A phenylalanine on a loop of StbC, a fimbrial outer membrane usher protein from Salmonella enterica, sits at the heart of the site this nanobody covers. Nearby strands supply tyrosines, an arginine and small polar side chains.

Target sequence: MVPYAGAIARVNFATISGKAVLISVKMPDGGIPPMGADVFNGEGTNIGMVGQSGQIYARIAHPSGSLLVRWGTGANQRCRVAYQLDLHTKEPFLYLNKICEKE

Starting nanobody: QVQLQESGGGLVQAGGSLRLSCAASGRGFNILAMGWYRQAPGKERELVATIATAFLTEYADSVRGRFTIARDNAKNTVYLQMNSLNPEDTAVYYCNAHAQSRSTGGLYEYWGQGTQVTVSS

Backbone model:
Amino acid sequence: MVPYAGAIARVNFATISGKAVLISVKMPDGGIPPMGADVFNGEGTNIGMVGQSGQIYARIAHPSGSLLVRWGTGANQRCRVAYQLDLHTKEPFLYLNKICEKE
Amino acid sequence: QVQLQESGGGLVQAGGSLRLSCAASGRGFNILAMGWYRQAPGKERELVATIATAFLTEYADSVRGRFTIARDNAKNTVYLQMNSLNPEDTAVYYCNAHAQSRSTGGLYEYWGQGTQVTVSS
């Protein structure tokens, strides 16, 4: 358990098993999703958020899938990141560059 | 480019403590994660600890509970507090950083030159 202030989403994140992954995202127009945008896995679990430089820090348990990045309810306030991971690597963190595609 | 400068190594008695520091310098990069690896004579370099945020860390099993990694983002500096040291911790400790170029988006890995830690019985 990782106790910290303002931590409810981060406690969920900290207790999920999986490989630590750092994903740098851009949108097709070259911008980045807003800082604080929520990130959900294919099961709908909030596994993280977008940081200051378009970086997603997350633990991911499935070898492939899609992450939903969302910062509002409108269709123009979300995008998706497709990924494929080698979960059996001995590297402590995985580092990816990805495009977050509008749906 | 990113340069890494380690400090804090030295000779210490078994049961003692040391604190390693590593400062990253360079322009035009976002430092994504920093960490420590070690290499004892005749052995492969192995992970000790790495940190992206205060809530995203990894430790080797052999150091868990004894070593603590922390990062000061304002100074681009990573620290390794090493407690309850034993002779098997003797190694050269290397700072490691993963960075993204702001201009190209490229991902790069950087290494320091290493600092010796020697634990005597």

Every structure and binding effect described here is computed rather than measured. Numbering runs sequentially along each chain, without an antibody scheme.

At the start, binder CDR2 lies against target Phe93, Tyr57 and Arg59, CDR1 meets Phe93 and Tyr95, and CDR3 reaches Tyr95, Ser24 and Asn97. Each mutant is made from the best design so far, the current lead, and compared with it.

## Mutant 1: E58N

Benchmarked against the starting design, E58N ranks far lower for predicted binding. Binder Glu58, in CDR2, forms a salt bridge with target Arg59 and rests against Pro92 and Phe93. With asparagine, no reliable binding arrangement emerges. The shorter, neutral side chain probably cannot replace the charge pairing, and Glu58 stays.

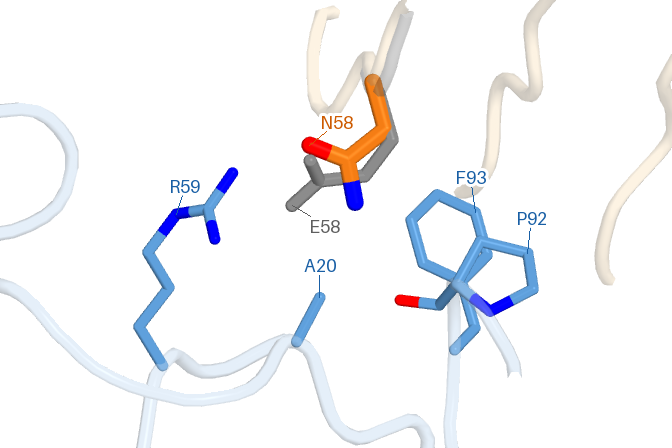
E58N laid onto the earlier pose, with the old side chain gray, the new one orange, and target Arg59, Pro92 and Phe93 blue. The close-ups each come from a single predicted structure, whose polar contacts are dashed; a bond that most other predictions lack is treated as absent in the text.

## Mutant 2: L107I

Consider L107I. Relative to the current lead, predicted affinity is raised. In CDR3, binder Leu107 touches target Tyr95, Leu96 and Asn97. Isoleucine keeps only Tyr95, but binder His98 gains a hydrogen bond to that tyrosine. Branching closer to the backbone may help the loop settle into a better fit, even with less contact of its own. This mutant becomes the current lead.

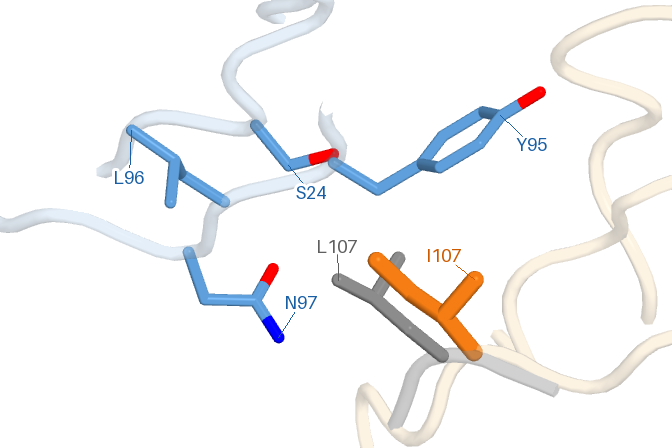
L107I beside target Tyr95, Leu96 and Asn97.

## Mutant 3: L56D and H98L

The binder bearing L56D and H98L is predicted to stick far worse than the current lead. Binder Leu56, in CDR2, lies against target Ala20, Leu22, Tyr57, Arg59 and Phe93, while His98, in CDR3, hydrogen-bonds to target Tyr95. The mutant cannot be placed with confidence. Putting a charge on a largely nonpolar patch could be costly, as could losing the hydrogen bond, but this pair cannot separate the effects. Neither change is kept.

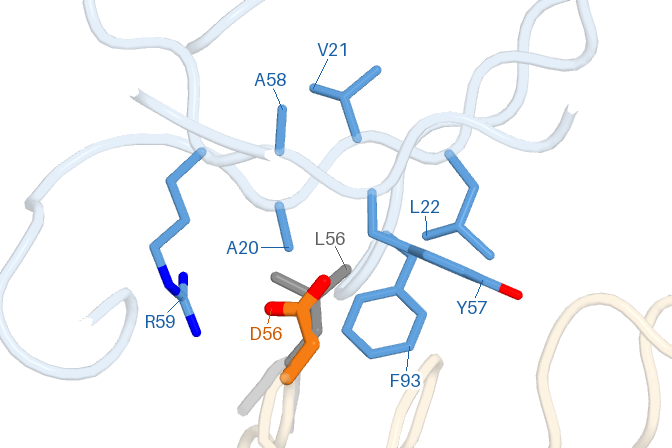
L56D laid onto the earlier pose, among target Ala20, Leu22, Tyr57, Arg59 and Phe93.

## Mutant 4: A54P and G106D

Judged against the current lead, A54P with G106D confers improved binding in the model. Binder position 54, in CDR2, makes no lasting target contact before or after, and Asp106, in CDR3, only grazes target Asn97 where glycine had no steady partner. The contacts do not explain the gain. Either change might reduce loop flexibility, but neither can be credited alone. Both are carried forward.

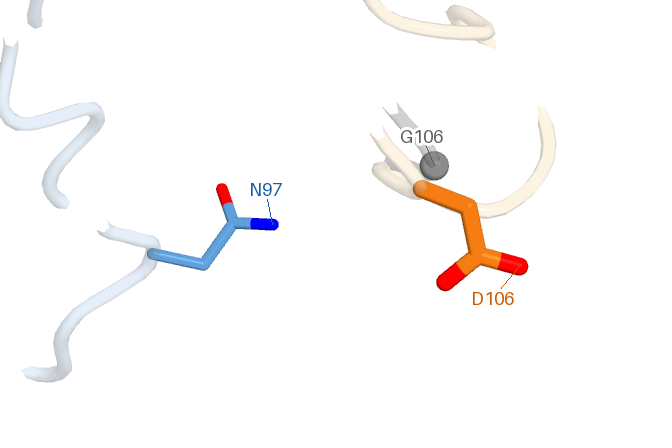
G106D beside target Asn97.

## Mutant 5: G105L

Predicted binding by the G105L mutant resembles that of the current lead. Binder Gly105, in CDR3, hydrogen-bonds to target Asn97 through its backbone. Leucine preserves that bond and adds contact with target Lys26, which seems worth little, perhaps because lysine is a flexible partner. The lead retains glycine.

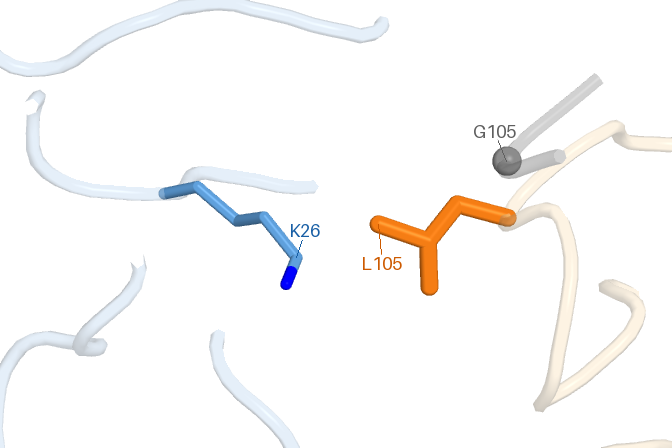
G105L beside target Lys26.

## Mutant 6: P54Y

With P54Y, computed binding goes down sharply. Binder Pro54 has no steady partner on the target, whereas tyrosine reaches target Ile16 and the nanobody sits differently. The bulky ring may disturb CDR2 or draw it into a poorer arrangement, so a new contact need not be a gain. Pro54 stays.

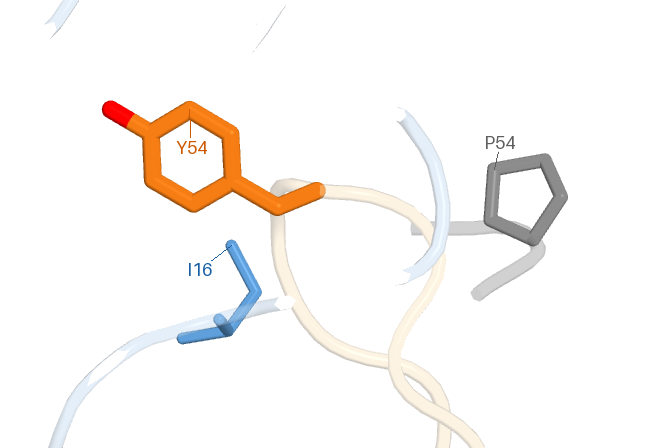
P54Y near target Ile16, with the old binder laid onto the new pose.

## Mutant 7: I107V

Set against the current lead, I107V ranks about equally for predicted binding. Valine at this CDR3 position leans on target Tyr95 just as isoleucine does. Both are nonpolar and branch at the beta carbon, which suggests that this shape matters more than isoleucine's extra carbon. The lead keeps Ile107.

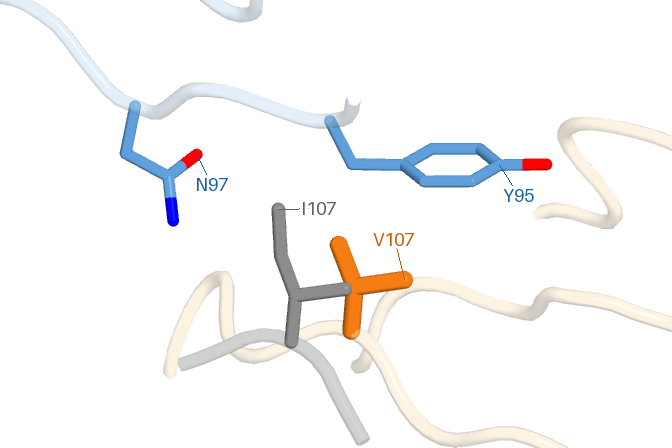
I107V beside target Tyr95 and Asn97.

## Mutant 8: H98I

Consider H98I. Expected affinity falls far below that of the current lead. Isoleucine still touches target Tyr95 but cannot make histidine's hydrogen bond to it. The backbone bond from binder Thr57 to target Arg59 also disappears, so the effect extends from CDR3 to CDR2. Nonpolar contact alone seems a poor substitute for the polar ring, and His98 stays.

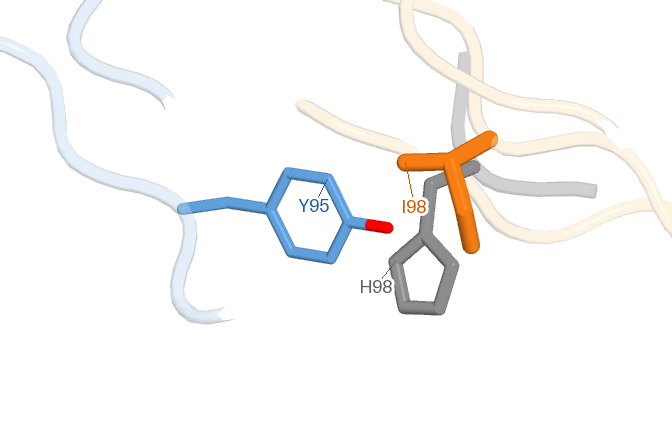
H98I beside target Tyr95.

## Mutant 9: L56F

The binder bearing L56F is expected to stick better than the current lead. Like leucine, phenylalanine at this CDR2 position contacts target Ala20, Tyr57 and Phe93. It gives up Arg59 but also reaches Phe13, Val21, Leu22 and Ala58. The broad, nonpolar ring appears to fill this hydrophobic pocket more completely. This mutant becomes the current lead.

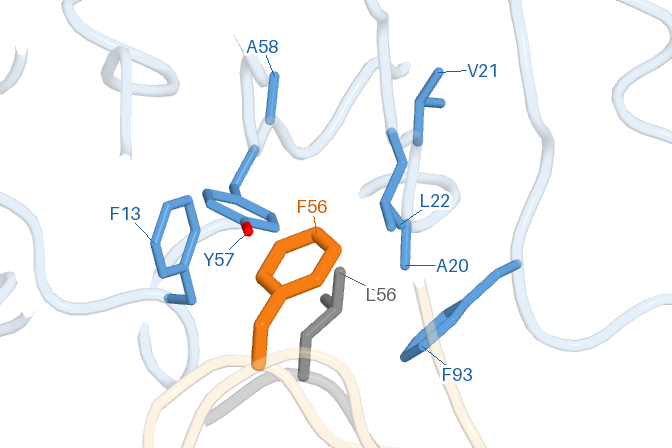
L56F among target Phe13, Ala20, Val21, Leu22, Tyr57, Ala58 and Phe93.

## Mutant 10: A52L

Judged against the current lead, A52L greatly diminishes predicted binding. Binder Ala52, in CDR2, sits against target Tyr57 and Phe93. Leucine keeps these and adds target Leu22, which binder Leu32 now touches too. However, binder Phe56 loses target Phe13 and Val21, and binder Ala33 loses target Tyr95. The extra bulk probably wedges neighbouring surfaces apart, and alanine is retained.

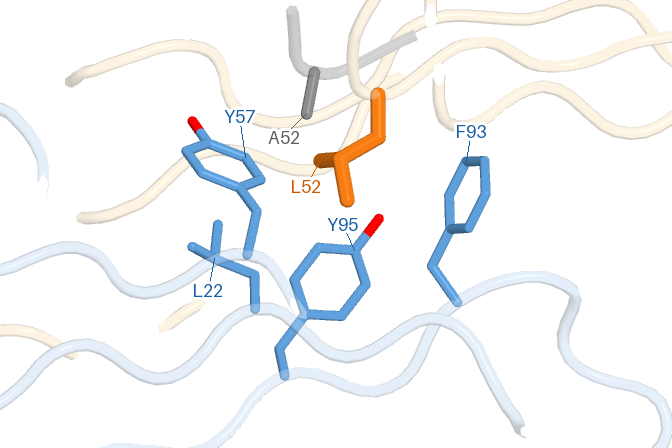
A52L among target Leu22, Tyr57, Phe93 and Tyr95.

## Mutant 11: F56Y

Modelled binding by the F56Y mutant trails far behind that of the current lead. Binder Phe56 nestles among target Phe13, Val21 and their neighbours, but with tyrosine the nanobody's placement becomes uncertain. The only addition is a hydroxyl, which may lack room or a hydrogen-bonding partner in the pocket. Phe56 stays.

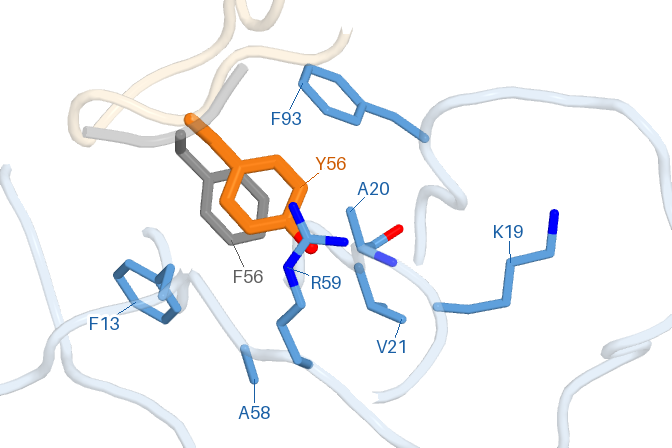
F56Y laid onto the earlier pose, near target Phe13, Ala20, Val21 and Phe93.

## Mutant 12: A33K

With A33K, predicted binding goes down steeply. Binder Ala33, in CDR1, tucks its methyl group against target Phe93 and Tyr95, whereas the lysine mutant yields no trustworthy complex. A long, charged side chain is probably hard to fit beside these rings and costly to strip of water. The change is dropped.

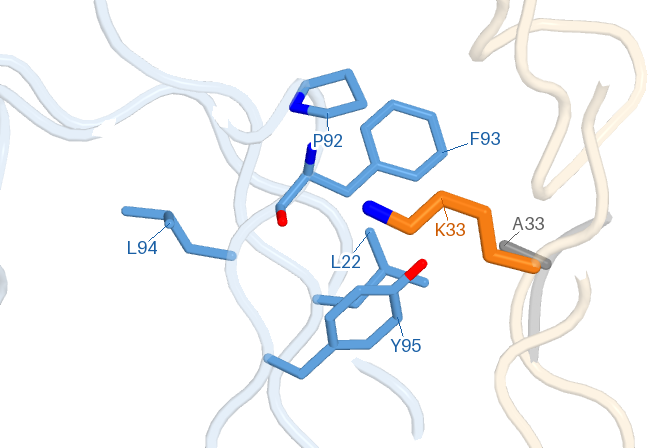
A33K laid onto the earlier pose, near target Leu22, Phe93 and Tyr95.

## Mutant 13: E58Y

Benchmarked against the current lead, E58Y ranks far lower for computed binding. Tyrosine might seem suited to target Pro92 and Phe93, which binder Glu58 touches, but it cannot form the salt bridge to Arg59. As with asparagine, no dependable pose is found. Similar losses from a small and a large neutral residue point to the charge, and Glu58 stays.

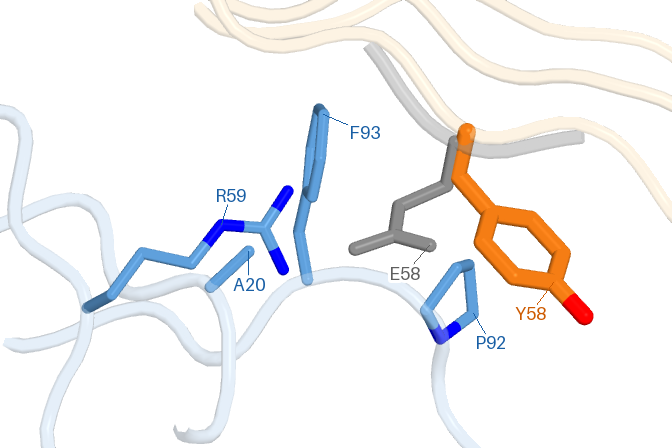
E58Y laid onto the earlier pose, near target Arg59, Pro92 and Phe93.

## Mutant 14: Q100V

Consider Q100V. Relative to the current lead, modelled affinity is greatly lowered. Binder Gln100, in CDR3, hydrogen-bonds to target Ser24 and Asn97, while valine merely brushes Ser24 and Gln55. A new contact between binder Leu32 and target Gln55 does not compensate. This polar patch appears to need the reach and amide of glutamine, which is kept.

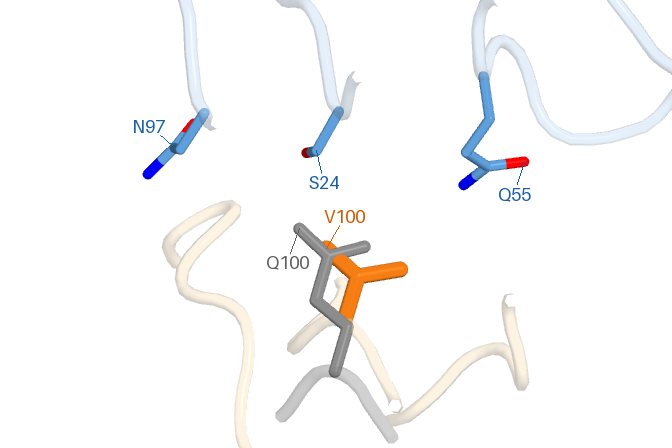
Q100V beside target Ser24, Gln55 and Asn97.

## Mutant 15: L32F

The binder bearing L32F is predicted to hold the target far worse than the current lead. Binder Leu32, in CDR1, rests on target Tyr95. Phenylalanine leaves the binding mode unresolved, so there are no new contacts to interpret, though its rigid ring may crowd this spot. Leucine remains.

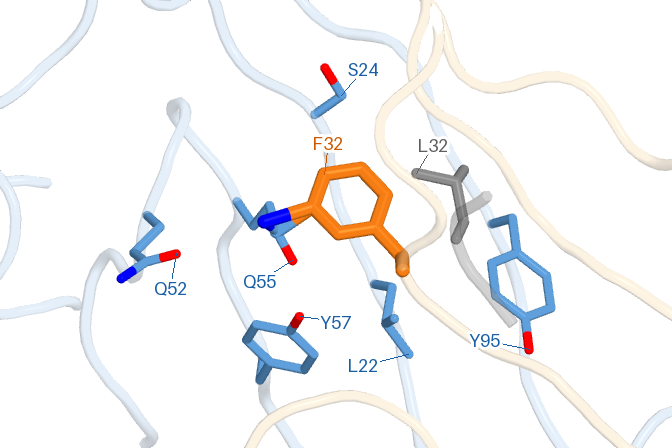
L32F laid onto the earlier pose, near target Leu22, Gln55, Tyr57 and Tyr95.

## Mutant 16: F56Q

Judged against the current lead, F56Q confers much weaker predicted binding. Glutamine trades the ring's extensive packing for a hydrogen bond to target Arg59, and the nanobody shifts to a different pose. As with tyrosine, a polar group seems ill suited to this position. The lead keeps Phe56.

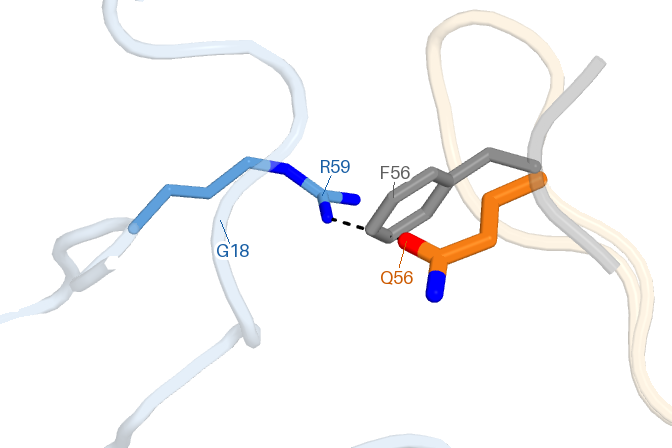
F56Q near target Gly18 and Arg59, with the old binder laid onto the new pose.

## The final design

The best design is mutant 9, which carries A54P, L56F, G106D and L107I. It ranks far above the start for predicted binding, and its interface is modelled with confidence.

Final sequence: QVQLQESGGGLVQAGGSLRLSCAASGRGFNILAMGWYRQAPGKERELVATIATPFFTEYADSVRGRFTIARDNAKNTVYLQMNSLNPEDTAVYYCNAHAQSRSTGDIYEYWGQGTQVTVSS

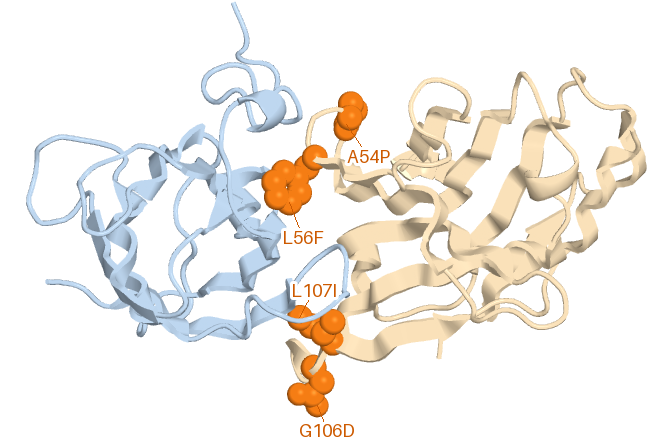
The final complex, with the target pale blue, the binder pale orange and side chains that differ from the start as orange spheres.

## What StbC wants from a binder

The predictions favor a large, wholly nonpolar side chain at binder position 56, with phenylalanine the best of those tried, and a negative charge at 58 facing target Arg59. In CDR3, they favor hydrogen bonds from His98 to target Tyr95 and from Gln100 to target Ser24 and Asn97, with isoleucine or valine at 107. Binder Pro54 and Asp106 are favored when introduced together, for unclear reasons, while position 105 accepts glycine or leucine.

The same predictions argue against enlarging binder Leu32, Ala33 or Ala52, which sit against the target's aromatic rings. They also disfavor tyrosine at 54, polar groups at 56, neutral residues at 58, and aliphatic replacements for the hydrogen-bonding side chains at 98 and 100.